# Mutating a minibinder against Legionellaceae lumazine synthase

The target is 6,7-dimethyl-8-ribityllumazine synthase 1 from Legionellaceae.

Target sequence: MPKILIISSGIHKDLASEQLGLCETLVKNAGYDYQVELLQAGAYEIPFVINTYHQQKTFDGYIALGLILKLNLDHYEHIMSHIRYCFTQFALNDVVVGNGIITGSTIEELSEHVRSSNPCLSAYPSAFNAVDCLIKLKSKIAPQLS

Starting binder: GFDFDSEEEAQERYEEIMEDLEEIRDELQEARDSGDEEAYRRVKRKHAEKANEYSFAVQSLMAQLPLSDEQISEITKLLQNPL

Predicted starting complex, target first:
């Protein structure tokens, strides 16, 4: 049975809890065994957590959940440069990661995105679908590694 | 840095940042109302420098303080577009 780790940054606590609950519903309804790592840190720290857990080979896929408030351009680019580099490395090193990290210019915009039925805005549905798809594809392409 | 030893220290830093940003907002408004374009550009550059510095501190504050959505909206506005 494949197992998923959901990593939630926990920043913007009430909204992060809502985002997490919505994602958990998708994962549970699809029949995956899953675990949650709730951080008291920003999305910048999520790749470290994924890398650390991946060394234990416990999980088949990872869903990153985060809420980035674009406080200014330099702050935003600092965070995103790190996340992009790390997620690129995961893709190249056989770590199945779904990106549910969203950004907004205000907390109100982030709230609208989390609650949106459009998965291009809320992201967690697309992140789950990517993990689900890649777990299944990896099992088909490389069954001896599963 | 960005981590504070106690919630009390984080609260004090939050209040200092808010006070500084509110003062800069008031300076921007005054320069704008006076029509002094050189003063406005000077204060706008001051704001940009402070907003950049404070954005990293505010990230740490949001992790350590139970800020309301209203408080987050207020400081976000002061950092992004104070007028």
């Amino acid at each position: 049975m494949p197992k998923i780790l959901i990593i939630s940054s926990g920043i913007h606590k009430d909204l992060a809890s809502e985002q997490l609950g919505l994602c958990e519903t998708l994962v549970k309804n699809a029949g995956y065994d899953y675990q949650v790592e709730l951080l008291q840190a920003g999305a910048y720290e999520i790749p470290f957590v994924i890398n650390t857990y991946h060394q234990q080979k416990t999980f088949d896929g990872y869903i990153a959940l985060g809420l980035i408030l674009k406080l200014n351009l330099d702050h935003y680019e600092h965070i995103m440069s790190h996340i992009r580099y790390c997620f690129t490395q995961f893709a190249l090193n056989d770590v199945v990661v779904g990106n549910g990290i969203i950004t907004g210019s205000t907390i109100e915009e982030l709230s609208e995105h989390v609650r949106s039925s459009n998965p291009c805005l809320s992201a967690y549905p697309s992140a789950f679908n990517a993990v689900d798809c890649l777990i299944k594809l990896k099992s088909k392409i490389a069954p001896q590694l599963s | 840095g960005f981590d504070f030893d106690s919630e009390e220290e984080a609260q004090e830093r939050y209040e200092e940042i808010m006070e500084d940003l509110e003062e800069i907002r008031d300076e921007l408004q005054e320069a704008r109302d006076s029509g002094d374009e050189e003063a406005y550009r000077r204060v706008k550059r001051k704001h940009a420098e402070k907003a950049n510095e404070y954005s990293f501190a505010v990230q740490s504050l949001m992790a350590q303080l139970p800020l309301s959505d209203e408080q987050i909206s207020e400081i976000t506005k002061l950092l992004q577009n104070p007028l």

All structures and effects described here are unverified predictions from a model, not measurements.

## A51S/A63Y

Problem: How do these two mutations in binder helix 2 affect binding?

Solution: Predicted binding is essentially unchanged, so the starting binder remains the parent sequence. S51 preserves the backbone hydrogen bond to target N72. Y63 rests against target I11, A41 and G42, where alanine only grazed I11 and Q40, but the added packing brings no net benefit.

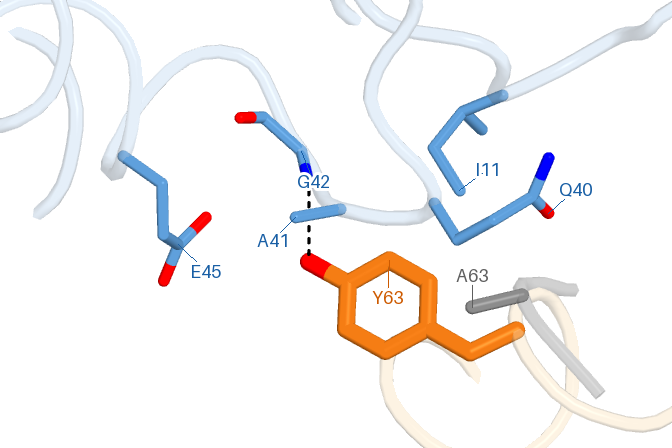
A63Y beside target I11, A41 and G42, with the old side chain gray, the new one orange and target residues blue. Dashes in these pictures mark polar contacts in a single prediction; the text counts only contacts that most of the models share.

## L79K/Q80E

Problem: What follows from placing two charges in binder helix 3?

Solution: Predicted binding is weaker, with no reliable pose. In the parent, L79 packs against target L71, and Q80 hydrogen-bonds to the backbone of target K70 and S105. Lysine probably suits the hydrophobic contact poorly, and glutamate cannot donate hydrogen bonds as glutamine does.

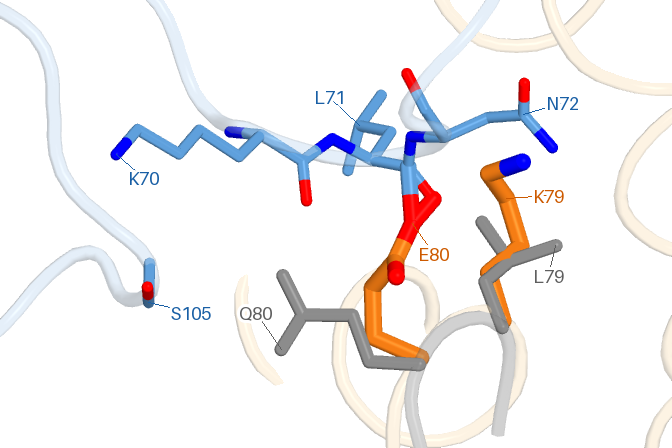
L79K/Q80E with target K70, L71 and S105.

## Q59M/T76D

Problem: How does a mutant with methionine in helix 2 and aspartate in helix 3 fare?

Solution: The calculation disfavors it and finds no convincing placement. Methionine gives up Q59's hydrogen bond to target H75. T76 lightly brushes target L69, L71 and S105, and a charge near those leucines may be costly.

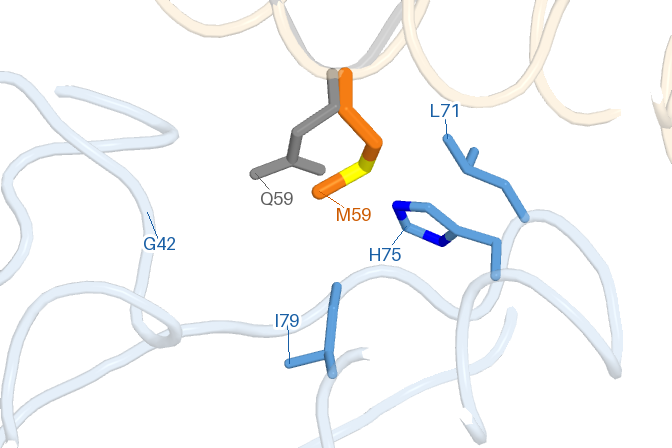
Q59M overlaid on the parent's pose, near target L71 and H75.

## Q59I/L79R

Problem: What happens with isoleucine in helix 2 and arginine in helix 3?

Solution: Predicted binding is reduced, and the pose is uncertain. Isoleucine's side chain cannot hydrogen-bond to target H75, while arginine puts a charge where leucine met target L71. Either could explain the loss.

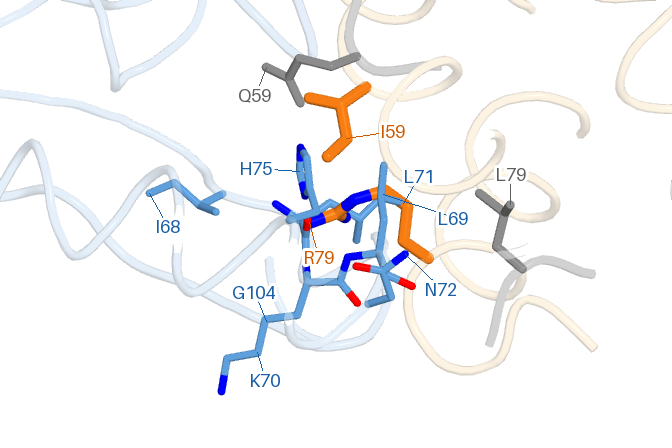
Q59I/L79R overlaid on the parent's pose, near target L71 and H75.

## A51I/F56M

Problem: What is the effect of these hydrophobic exchanges in helix 2?

Solution: They bring a predicted loss, without a dependable pose. Branched isoleucine may crowd the backbone hydrogen bond from binder position 51 to target N72. Methionine lacks the flat ring that F56 lays against target H75 and H78.

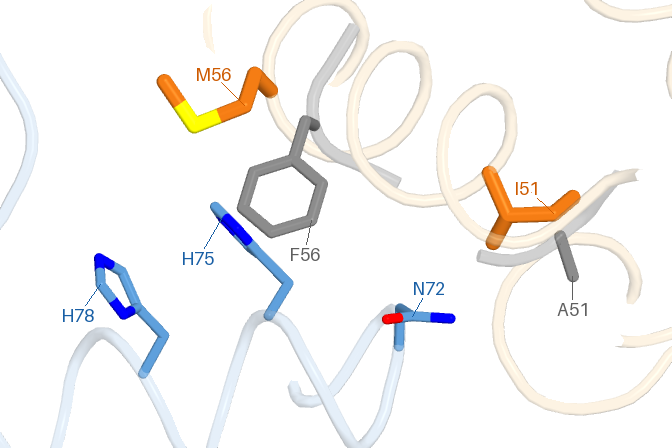
A51I/F56M with target N72, H75 and H78.

## S55A/A63L

Problem: What comes of shrinking one helix 2 side chain and enlarging another?

Solution: Predicted binding is stronger, and this mutant becomes the parent sequence. L63 covers target G10, I11, Q40 and A41, a patch alanine hardly reached. A55 still touches target H75 but loses serine's contact with L71 and hydrogen bond to N72, while binder M62 now reaches target L71. Better packing plausibly outweighs the lost bond, though neither mutation is tested alone.

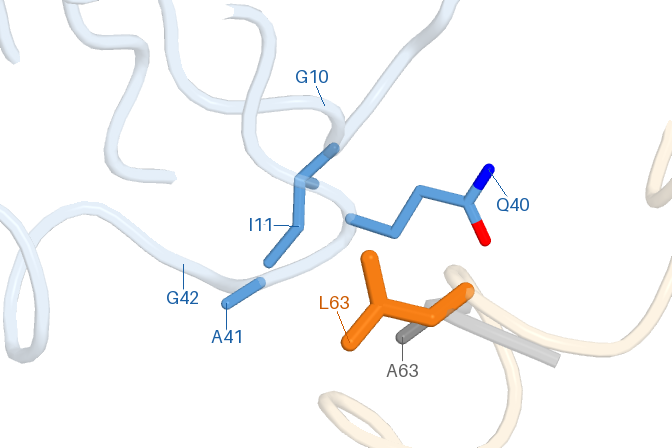
A63L with target G10, I11, Q40 and A41.

## A55K/M62F

Problem: How does helix 2 respond to a lysine and a phenylalanine?

Solution: The pair is computed to be unfavorable, and no trustworthy pose emerges. A55 sits against target H75, perhaps leaving little room for lysine. A rigid ring may also fit poorly where flexible M62 meets target H12 and L71.

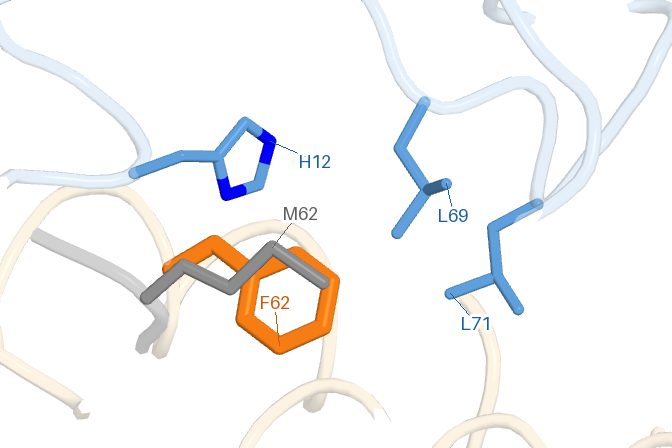
M62F with target H12, L69 and L71.

## M62I/P66G

Problem: What results from mutating helix 2 together with the following loop?

Solution: Predicted binding stays about level, and the parent is retained. I62 touches target I11 instead of H12 and L71, and binder S73 loses its hydrogen bond to target E108. Neither proline nor glycine at 66 makes lasting target contact. One hydrophobic contact may substitute for another.

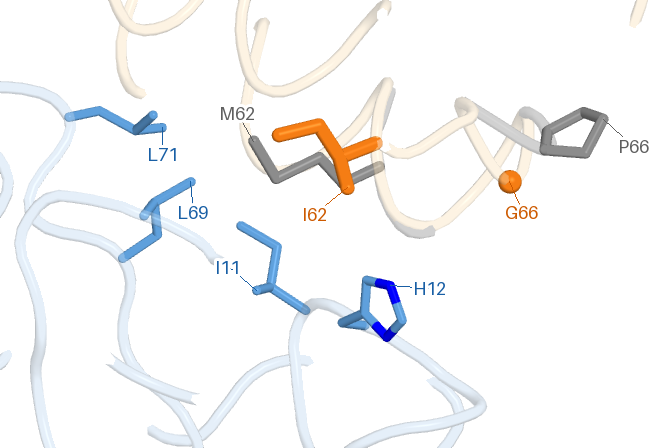
M62I/P66G with target I11, H12 and L71.

## F56Q/Q80L

Problem: What if helix 2 gains a glutamine while helix 3 loses one?

Solution: Predicted binding is much weaker, with no settled pose. The mutant removes both the ring against target H75 and H78 and the amide that bonds to the target backbone at K70 and S105. Their separate costs are unknown.

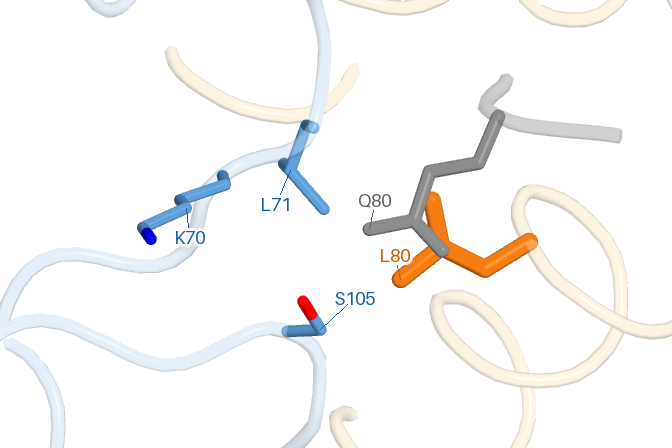
Q80L with target K70, L71 and S105.

## F56W/Q59F

Problem: How do tryptophan and phenylalanine perform at these helix 2 positions?

Solution: The calculation disfavors them. W56 keeps the contacts with target H75 and H78. F59 leans on target H75 but loses glutamine's hydrogen bond to it and the contact with I11. Binder M62 leaves target H12 and L71, and binder D69 trades packing on target I107 for a hydrogen bond to H12.

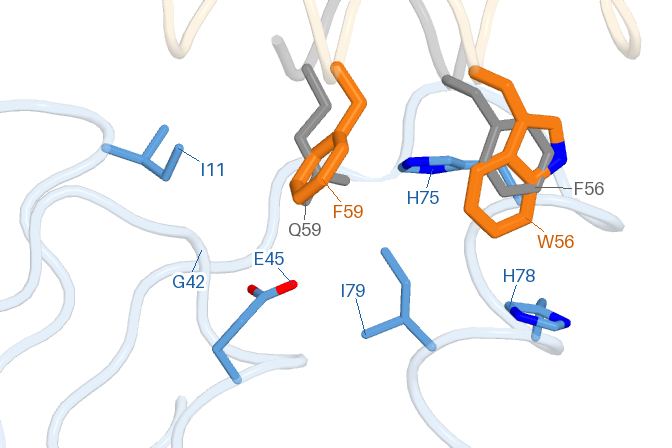
F56W/Q59F with target I11, H75 and H78.

## F56W/Q59D

Problem: How do tryptophan and aspartate perform at the same positions?

Solution: Predicted binding is greatly improved, making this the new parent sequence. W56 spans target H75, H78 and now I79. D59 retains the hydrogen bond to target H75 and contact with I11, although binder M62 loses target L71. Only position 59 differs from the previous mutant, so aspartate clearly outperforms phenylalanine, probably because it accepts a hydrogen bond. Tryptophan's own share is unresolved.

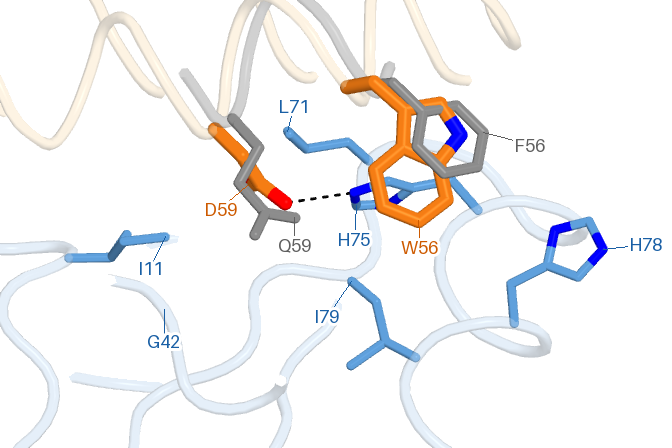
F56W/Q59D with target I11, H75, H78 and I79.

## L63I/L79Q

Problem: What follows from replacing a leucine in each of helices 2 and 3?

Solution: A large predicted loss follows, and the binder has no reliable placement. Isoleucine branches nearer the backbone and may not match L63's fit on target G10, I11, Q40 and A41. Glutamine, like lysine and arginine earlier, puts polarity at binder position 79, beside hydrophobic target L71.

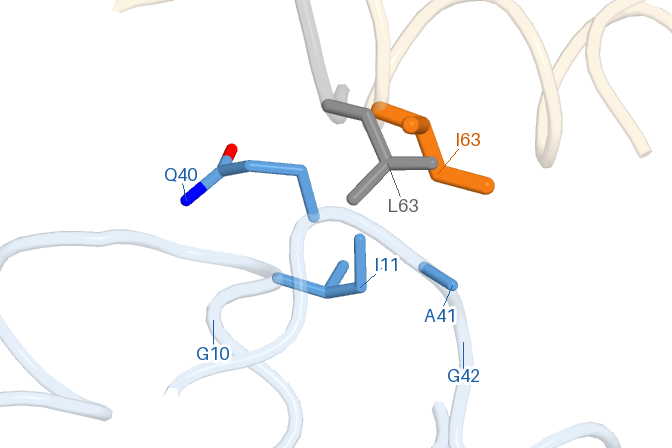
L63I with target G10, I11, Q40 and A41.

## F2L/L63K

Problem: How does this mutant of the N-terminal loop and helix 2 compare?

Solution: It is computed to be strongly unfavorable. Binder position 2 has no steady target contact either way. K63 forms a salt bridge with target E45 and keeps I11 and A41, but leaves G10 and Q40. Binder W56 loses target I79, and binder D59 loses target I11 and its hydrogen bond to H75. The salt bridge and some new packing elsewhere apparently cannot compensate.

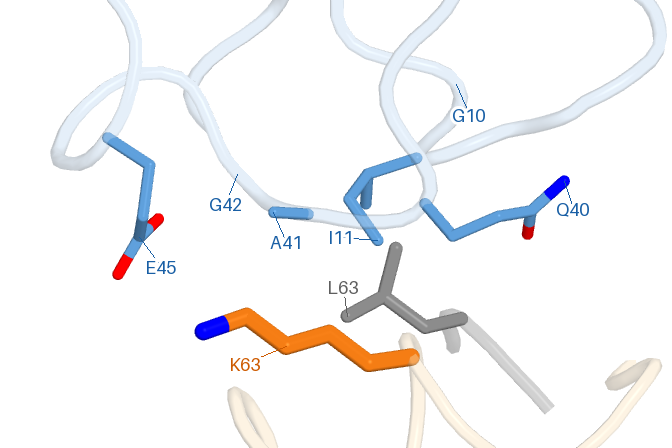
L63K with target I11, A41 and E45.

## D69E/I72L

Problem: What do these conservative mutations in helix 3 do?

Solution: Predicted binding is reduced. Both positions still touch target I107, and L72 adds target H12. However, the longer E69 brings its negative charge near target E108, and binder T76 loses target L71. Repulsion is a plausible contributor.

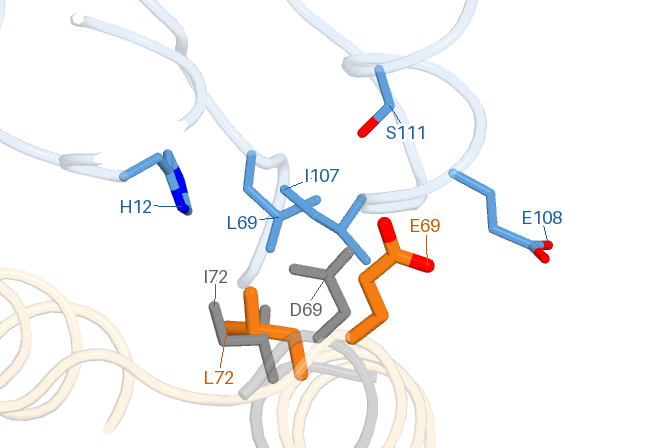
D69E/I72L with target H12, I107 and E108.

## M62I/I72T

Problem: What happens with isoleucine in helix 2 and threonine in helix 3?

Solution: Predicted binding is far weaker, and the pose shifts. I62 keeps target H12 but loses I11, while T72 still touches target I107. Binder W56 leaves target H78 and I79 and picks up N72, and binder A55 leaves target H75. M62I was tolerated earlier, which casts suspicion on the smaller, polar threonine, but that mutant had a different parent.

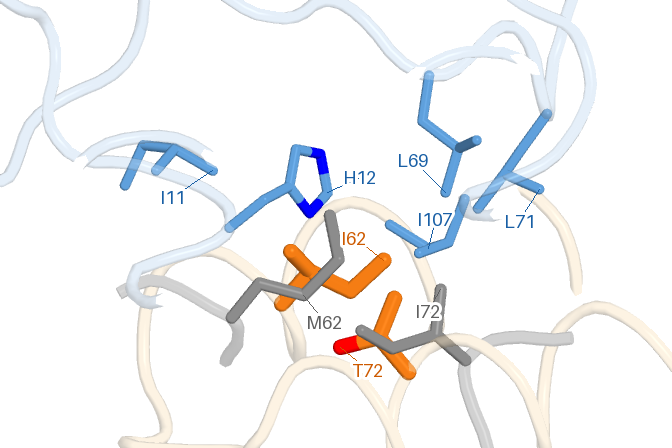
M62I/I72T with target I11, H12 and I107.

## N52R/T76A

Problem: What comes of arginine in helix 2 and alanine in helix 3?

Solution: The calculation favors this mutant, which becomes the parent sequence. N52 only skimmed target N72, D74 and H75, whereas the long, positive R52 packs against target D74 and forms a salt bridge with it. A76 largely withdraws from target L71, which binder Q80 now touches, and binder S73 loses its bond to target E108. The salt bridge may drive the gain, but it is not isolated.

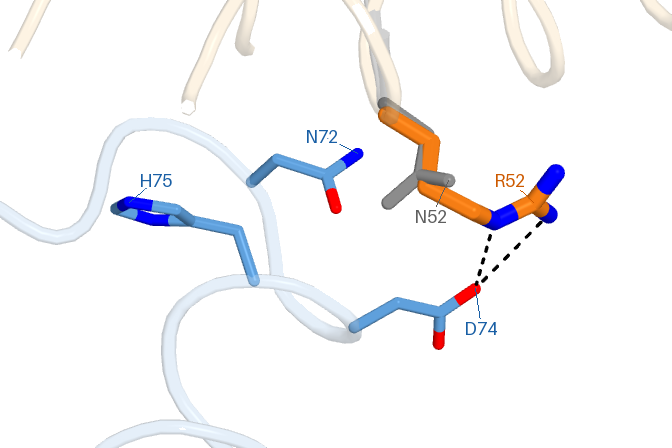
N52R with target N72, D74 and H75.

## A51V/D59F

Problem: How does helix 2 respond to valine and phenylalanine here?

Solution: Predicted binding is sharply reduced, leaving no credible pose. Phenylalanine again removes the hydrogen bond from binder position 59 to target H75. Valine, like isoleucine earlier, adds a branched side chain near target N72 and may crowd it.

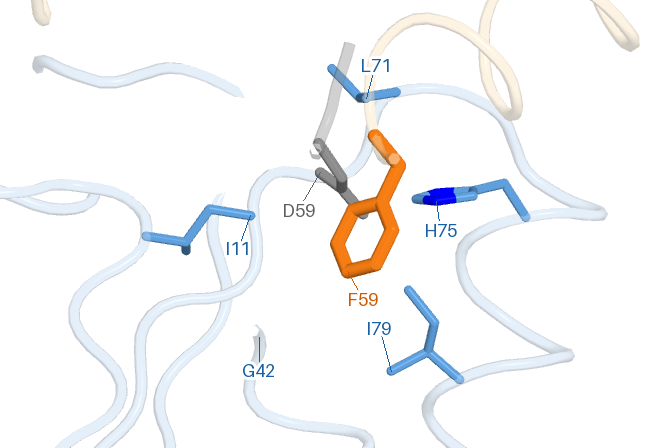
D59F with target I11, L71 and H75.

## What the target wants

The best design carries S55A/A63L, F56W/Q59D and N52R/T76A. Its predicted binding is much stronger than the starting binder's, and its interface is modelled with confidence.

Final binder: GFDFDSEEEAQERYEEIMEDLEEIRDELQEARDSGDEEAYRRVKRKHAEKAREYAWAVDSLMLQLPLSDEQISEIAKLLQNPL

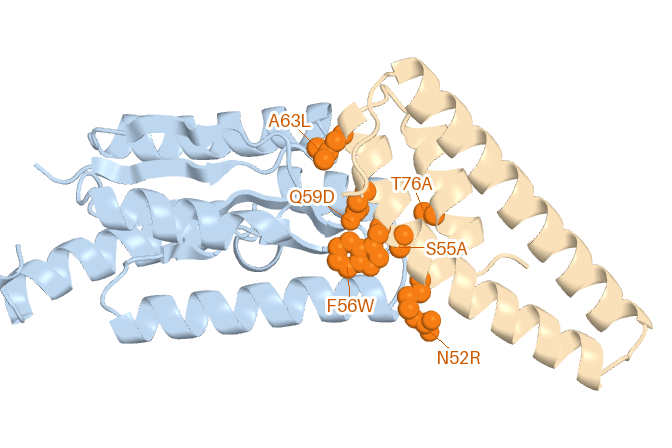
The final complex, with the target pale blue, the binder pale orange and mutated side chains as orange spheres.

On binder helix 2, the predictions favor an aromatic ring at 56 against target H75, H78 and I79, and a hydrogen-bond acceptor at 59 for target H75. They favor leucine at 63 on the patch formed by target G10, I11, Q40 and A41, and arginine at 52 opposite target D74. Small residues suit 51 and 55, and methionine at 62 covers target I11 and H12.

On helix 3, they favor D69 and hydrophobic I72 against target I107, and glutamine at 80 for the target backbone at K70 and S105. Binder L79 joins A55, V58 and Q80 around target L71.

The calculation disfavors mutants with hydrophobic residues at 59, polar ones at 79, lysine at 63, or added negative charge near target L71 or E108. Because every mutant carries two mutations, these preferences for single positions remain inferences.